# Design review of an antibody Fv against small nuclear ribonucleoprotein G

The starting design was an antibody Fv that sat across the strands and C-terminal tail of small nuclear ribonucleoprotein G from leotiomyceta. All structures and binding outcomes here are predictions, with no experimental measurements behind them.

Target: MPQAQPELKKYLEKRVLVQLNGSRKVLGVLRGYDVYLNIVLEDAVEERSGGERIPIGMVVIRGNAVVMLEALDRIAGDDKGGR

Starting design: VH: QVQLQQSGAELVKPGASVKLSCKASGYTFTSHFMYWVKQRPGQGLEWIGEIDSDGGKTNFNEKFKSKATLTVDKSSSTAYMQLSSLTSEDSAVYYCTRLGSFGYWGQGTLVTVSA VL: DIQMTQSPASLSVSVGETVTITCRASENVRIYLAWYQQKQGKSPQLLVYATDYLGDGVPSRFSGSGSGTQYSLKINSLQSEDFGSYYCQHSYKNPWTFGGGTKLEIK

Modelled complex:
Amino acid sequence: MPQAQPELKKYLEKRVLVQLNGSRKVLGVLRGYDVYLNIVLEDAVEERSGGERIPIGMVVIRGNAVVMLEALDRIAGDDKGGR
Amino acid sequence: QVQLQQSGAELVKPGASVKLSCKASGYTFTSHFMYWVKQRPGQGLEWIGEIDSDGGKTNFNEKFKSKATLTVDKSSSTAYMQLSSLTSEDSAVYYCTRLGSFGYWGQGTLVTVSA
Amino acid sequence: DIQMTQSPASLSVSVGETVTITCRASENVRIYLAWYQQKQGKSPQLLVYATDYLGDGVPSRFSGSGSGTQYSLKINSLQSEDFGSYYCQHSYKNPWTFGGGTKLEIK
């Protein structure tokens, strides 16, 4: 973790998988974020706790609901050929 | 429409070098890595390496580290791969691609190394 | 390097049948498994990423599944345009590797 807050600039335009509270997940293209980690996803798909996947279009996710965010595309600054 | 347009077929002699190009359009070139993949006839696909189009930083499959050099020209949205010290083992189709969740590929460039 | 072992190497099937192609990784690759289709003389095209998400515009008769070291691609109700070669590929760590391919032919 960086000192003050995570830097999401490298994740812009990448497809990300976002884990939310309650074992829910959202997959989408990161289009925006702010310092509170509120994020905007485009072409988003929500996976509910029962495994059903629902297209939800463009969505704003409140930062306090986010448990983890994972890139599914290569991001700059990672020094391995893996993740 | 995203397009990756690759340069034409090359017929070259052993020991020479060749530089292949891949011109990108329809997206922000500097926002995504470019990848290169080799395919020999009757054989599978091999990942050669990647280049960050924004800073030129590269990462290679160790097998190709001394064979391939990757560069980009941001002003023309073009990626390049130079293959050096060519042998018959380098005869293949070479693809540029934005691997990952978007899945865009160039049309491939055939390189034939012949004495 | 992570070895990707595909099976079968080839299949001969009829239009309308359901097929399953498998891919075994020598190490856990988690969700970072993709499937590509390559028709004769053409570039590969993405079918599935992140194990079971369909690429843009890919018909719903394709589906991916798996976890850990075992993954599958299923094609329901095969269409004539589905014949060609199929490759799995991991993006878990360097080097990214492809399976040896599965050639799907008309019976």

Numbering is sequential along each chain. Antibody residues are marked heavy or light, and all others belong to the target.

Heavy Ser31 and His32 lay against target Glu13 and Lys14, while heavy Phe33 and Glu50 held Arg74. Heavy Ser101 and Phe102 spanned Arg15 and Asp73. Light Tyr32 hydrogen-bonded to Glu70, light Tyr49 and Tyr53 covered Leu27, and light Asp52 paired with Arg53.

1. Heavy S31R with light Y92V was predicted to bind better and became the baseline. Heavy Arg31 kept the backbone hydrogen bond to Lys14, packed against Leu12 and Glu13, and formed a salt bridge with the latter. Light position 92 only grazed the tail before and after, so the new charge pair is the likelier cause, though it was not tested alone.

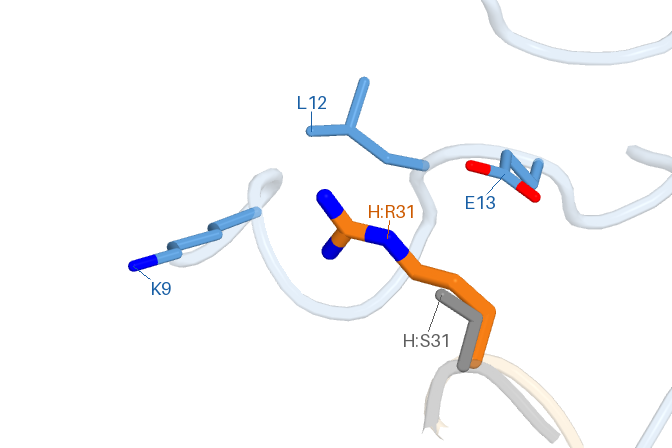
Heavy S31R beside target Lys9, Leu12 and Glu13, with the old side chain gray, the new one orange and target residues blue. Here and below, any dashes link polar atoms that lie close in one sampled model; the description keeps to bonds found in a majority of the models.

2. Light I31N with light Y49E was far less likely to bind, by the model, and gave no reliable pose. Light Ile31 had been peripheral, but light Tyr49 had hydrogen-bonded to Arg15 and rested against Leu27 and Leu72. A carboxylate probably substituted poorly for a ring over those leucines.

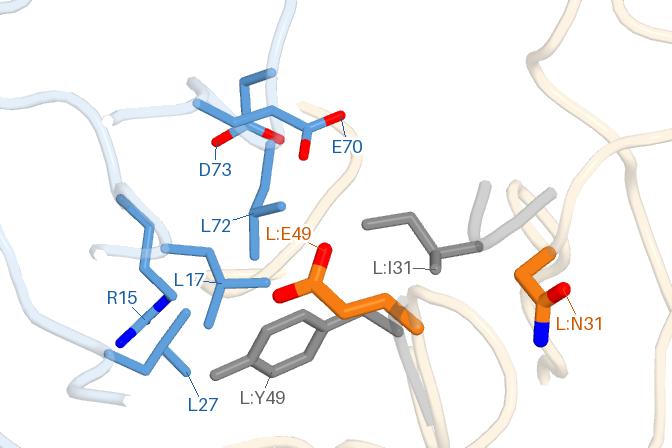
Light Y49E and I31N, overlaid on the baseline pose near target Arg15, Leu27, Glu70 and Leu72.

3. Light Y32R with light Y53A was predicted to be severely damaging, and the complex could not be placed with confidence. Light Tyr32 had bonded to Glu70 and lain against Arg83, which might repel an arginine. Alanine could reproduce neither light Tyr53's bond to Glu47 nor its broad cover of Leu27 and Arg53.

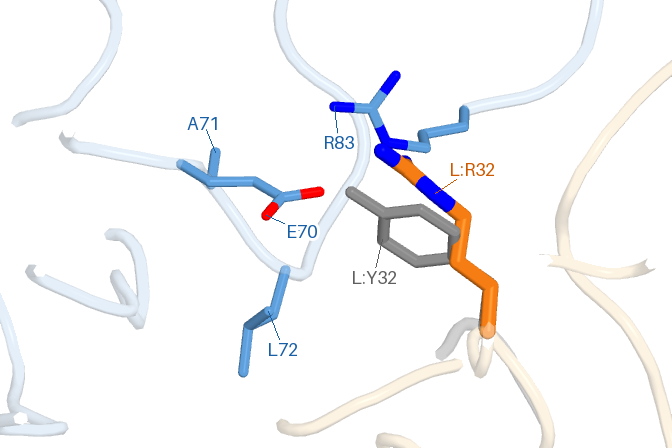
Light Y32R, overlaid on the baseline pose near target Glu70, Leu72 and Arg83.

4. Heavy R31S with light Y32F made predicted binding much weaker, leaving the pose uncertain. The reversion removed the charge that paired with Glu13, and phenylalanine lacked the hydroxyl that bonded to Glu70. The starting design had docked with heavy Ser31, which suggests that the hydroxyl mattered.

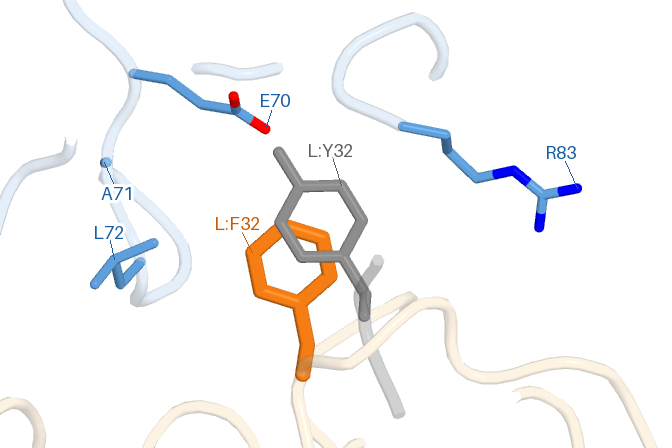
Light Y32F beside target Glu70, Leu72 and Arg83.

5. Heavy L99G with heavy G100R was predicted to be strongly deleterious, and no dependable pose emerged. Both original residues had only brushed Asp73, so lost contacts explain little. Moving the glycine and adding a bulky side chain may have reshaped CDR-H3.

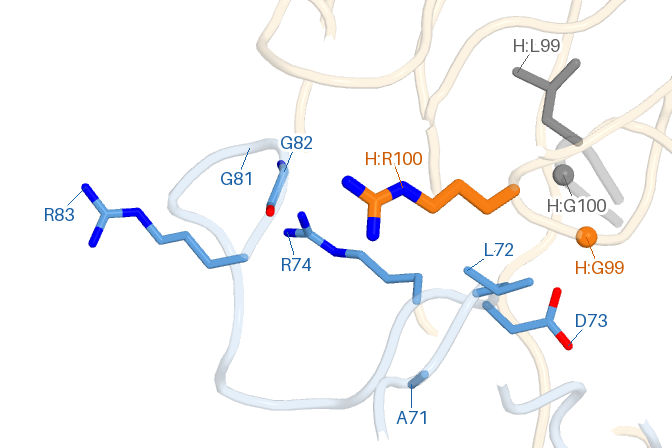
Heavy G100R and L99G near target Leu72, Asp73, Arg74 and Arg83.

6. Heavy G100D with light W96L was predicted to be beneficial, and both mutations were carried forward. Heavy Asp100 packed against Asp73 despite their like charges, and light Leu96 gave up the tryptophan's contact with Arg74. Neither change explains the gain, which may have come indirectly, as heavy His32 acquired hydrogen bonds to Glu13 and Lys14.

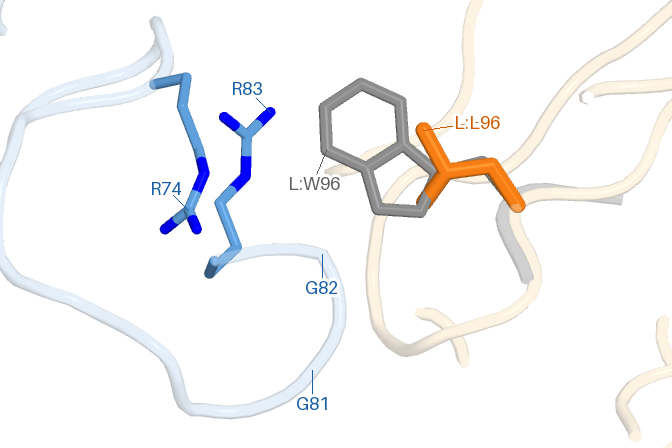
Light W96L beside target Arg74, Gly81, Gly82 and Arg83.

7. With heavy D100T and light Y32P, predicted binding was much weaker. Heavy Thr100 replaced the like-charge contact at Asp73 with a hydrogen bond. However, light Pro32 lost the tyrosine's hold on Glu70 and Arg83, and heavy His32 lost its new bonds. Those losses probably outweighed any relief of repulsion.

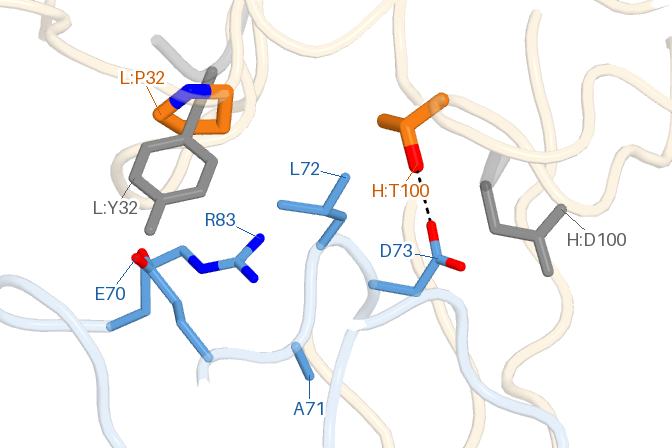
Light Y32P and heavy D100T near target Glu70, Asp73 and Arg83.

8. The variant with heavy Y35R and light Y32W was predicted to bind worse. Heavy Arg35 put a positive charge beside Arg74, which the tyrosine had only skimmed. Light Trp32 leaned on Leu72 instead of engaging Glu70 and Arg83, and the salt bridge from light Arg30 to Glu70 also went. Either mutation could have been responsible.

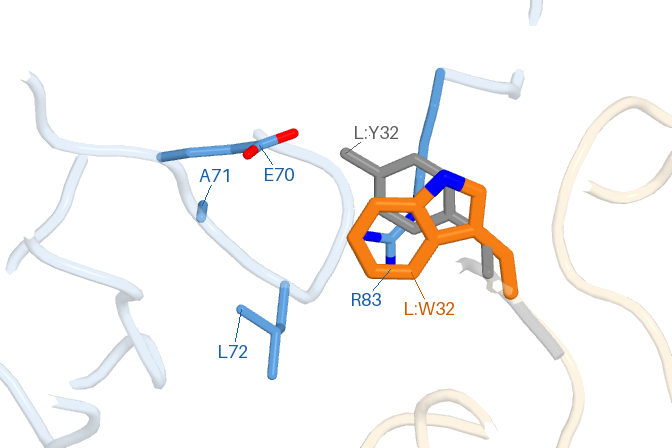
Light Y32W beside target Glu70, Leu72 and Arg83.

9. Light D52Y with light D56S was predicted to be deleterious. The aspartates had formed salt bridges with Arg53 and Arg15, respectively. Light Tyr52 merely rested against Arg53, and light Ser56 made no lasting contact. Extra hydrophobic packing elsewhere apparently did not make up for the missing charge pairs.

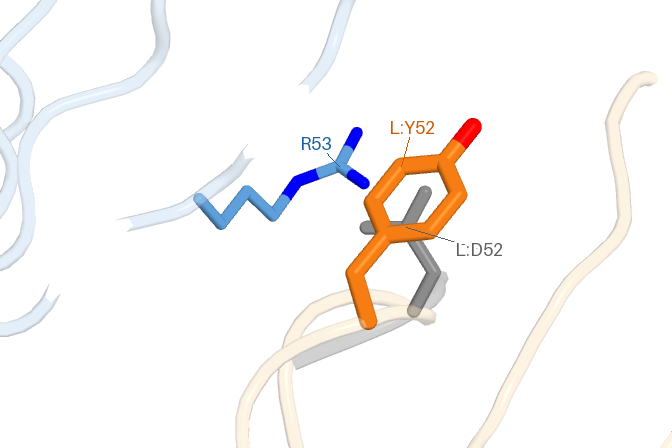
Light D52Y beside target Arg53.

10. Heavy H32K with light V92H was predicted to be neutral, and the baseline stood. Heavy Lys32 stayed against Glu13 and bonded to its backbone, but lost the histidine's contacts with Lys14. Light His92 added hydrogen bonds to the Arg83 backbone, which valine had hardly reached. The gain and loss may have cancelled.

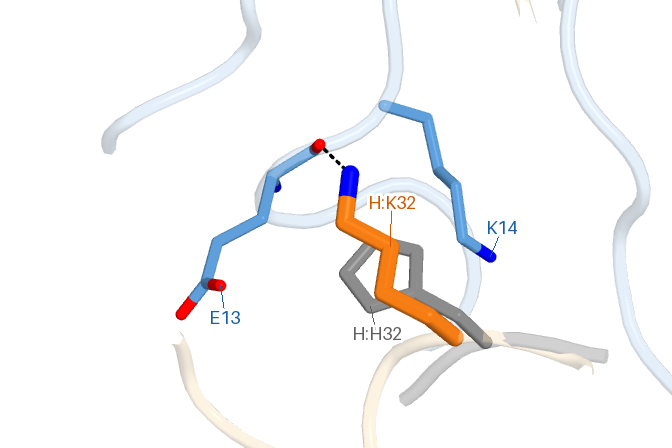
Heavy H32K beside target Glu13 and Lys14.

11. Heavy D100Y with light Y53I was predicted to bind far worse. Light Ile53 still covered Leu27 and Arg53 but could not hydrogen-bond to Glu47. Heavy Tyr100 lay against Leu72 instead of Asp73, while heavy Ser101 lost its backbone bond to Asp73 and heavy His32 its bonds to Glu13 and Lys14. Packing seemed a poor exchange for these polar contacts.

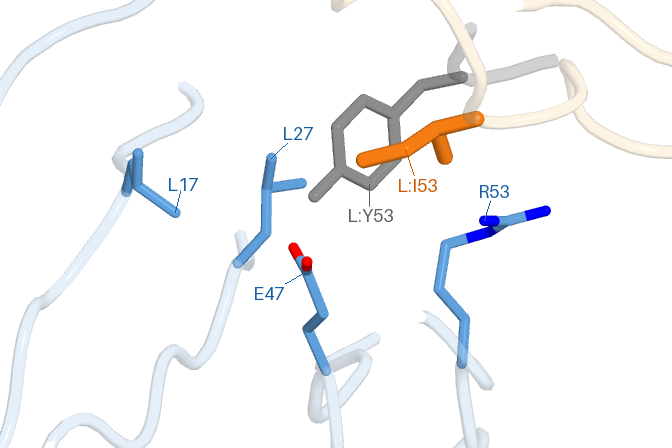
Light Y53I among target Leu17, Leu27, Glu47 and Arg53.

12. Light Y49D with light D56E left the Fv much less likely to bind, by the model. Both positions let go of Arg15. Light Asp49 also left Leu27, pairing with Arg83 but sitting near the like charge of Asp73. Light Glu56 kept its charge yet made no salt bridge, so side-chain length or local geometry may have mattered.

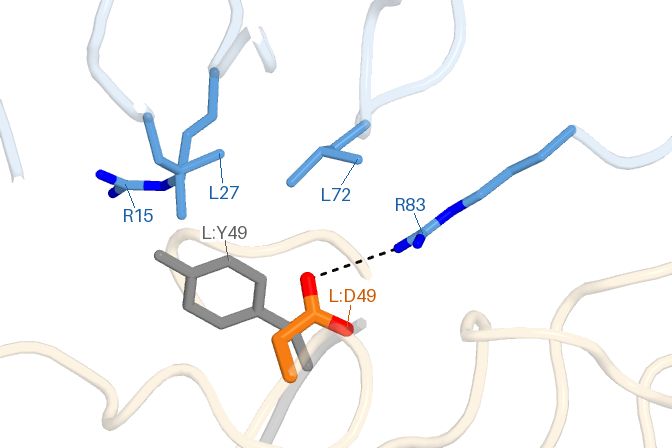
Light Y49D among target Arg15, Leu27, Leu72 and Arg83.

13. Heavy S101Y with light D52Q was predicted to be highly damaging. The small hydroxyl side chain of heavy Ser101 had linked Arg15 and Asp73, whereas tyrosine kept only the backbone bond to Asp73 and lay against Leu72. Light Gln52 hydrogen-bonded to Glu47 and Arg53 but gave up the salt bridge. Both losses plausibly contributed.

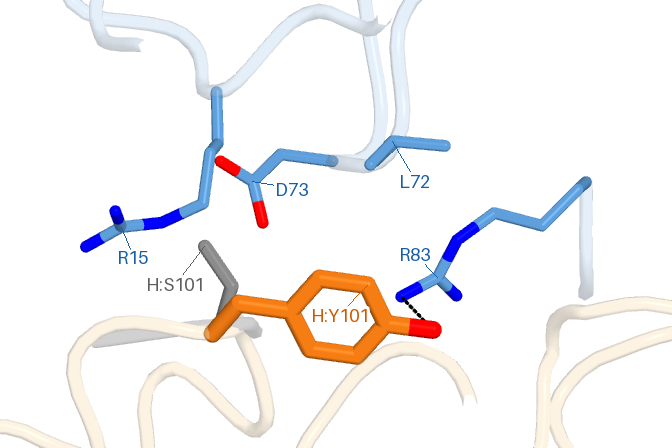
Heavy S101Y among target Arg15, Leu72, Asp73 and Arg83.

14. After heavy R31K and heavy L99D, predicted binding was weaker. Heavy Lys31 kept the Glu13 salt bridge but lost the Leu12 packing and the backbone bond to Lys14. Heavy Asp99 paired with Lys14, where leucine had made no stable contact. The pose shifted and heavy Thr28 and His32 came away from Glu13, which may have offset the new pair.

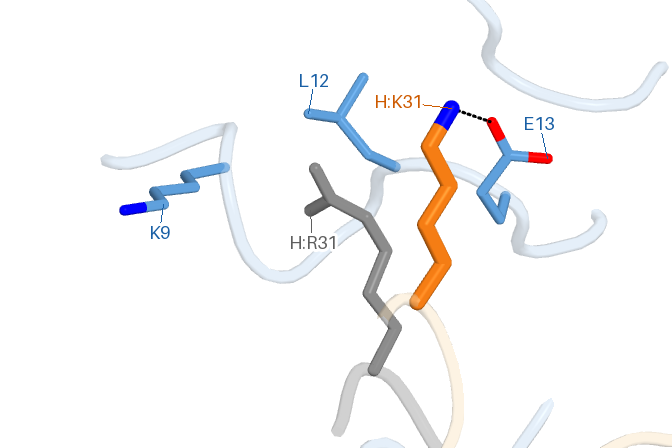
Heavy R31K beside target Lys9, Leu12 and Glu13.

15. Light V29I with light V92Y was predicted to be advantageous and became the baseline. Light position 29 had no persistent target contact in either form, and the restored light Tyr92, like valine, only skirted the tail. Light Asn94 gained a backbone hydrogen bond with Lys80, so the benefit may have come through loop positioning.

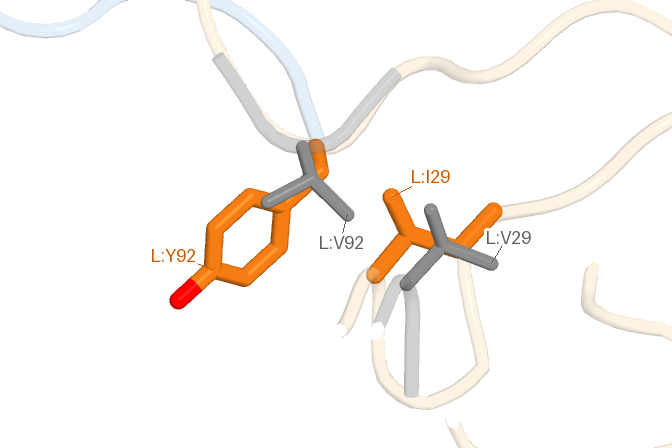
Light V92Y and V29I, with no target residue close enough to be drawn.

16. Heavy R31N with light Y32G made predicted binding far weaker. Heavy Asn31 retained the backbone bond to Lys14 but lost Leu12 and Glu13. Light Gly32 had no side chain to offer Glu70 or Arg83, and light Arg30 also released Glu70. New heavy-chain contacts along the tail apparently did not compensate.

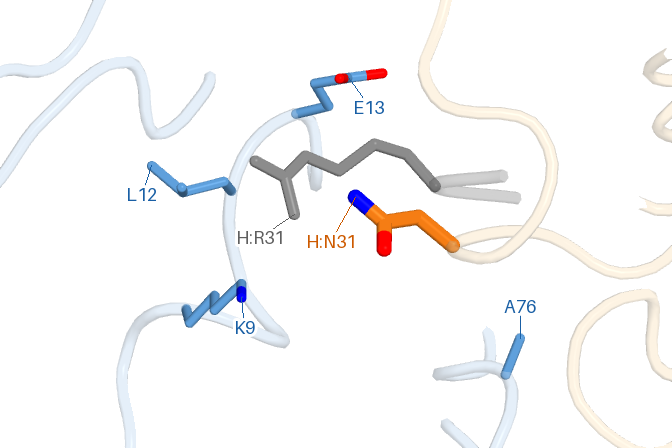
Heavy R31N near target Lys9, Leu12, Glu13 and Ala76.

The best design was variant 15, which differed from the start by heavy S31R and G100D and light V29I and W96L. It was predicted to bind far better than the start, with a confidently modelled interface.

Final design: VH: QVQLQQSGAELVKPGASVKLSCKASGYTFTRHFMYWVKQRPGQGLEWIGEIDSDGGKTNFNEKFKSKATLTVDKSSSTAYMQLSSLTSEDSAVYYCTRLDSFGYWGQGTLVTVSA VL: DIQMTQSPASLSVSVGETVTITCRASENIRIYLAWYQQKQGKSPQLLVYATDYLGDGVPSRFSGSGSGTQYSLKINSLQSEDFGSYYCQHSYKNPLTFGGGTKLEIK

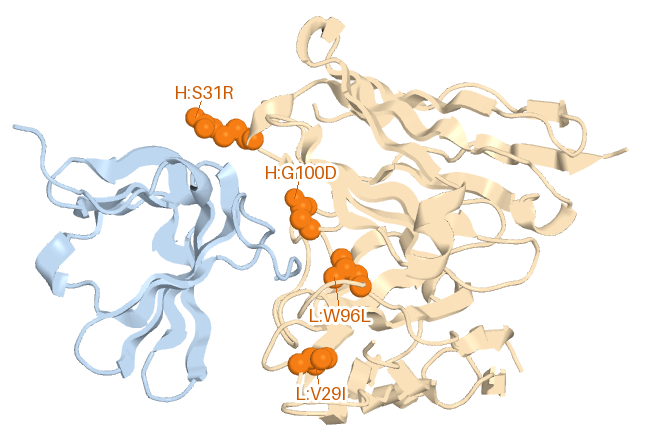
The final complex, with the target pale blue, the binder pale orange and side chains that differ from the start as orange spheres.

On the heavy chain, the predictions favor arginine at 31 and histidine at 32 against target Glu13 and Lys14, and a small hydroxyl side chain at 101 between Arg15 and Asp73. On the light chain, they favor tyrosines at 32, 49 and 53, each combining ring packing with a hydrogen bond, to Glu70, Arg15 and Glu47 respectively. They also favor aspartates at light 52 and 56 opposite Arg53 and Arg15. Heavy Asp100 with light Leu96 was favored too, although its direct contacts do not show why.

Because mutations came in pairs, these single-position preferences are inferences. The predictions argue against replacing those light-chain tyrosines, even with other aromatics at light 32, against bulky residues at heavy 100 or 101, and against trading established salt bridges and hydrogen bonds for packing alone.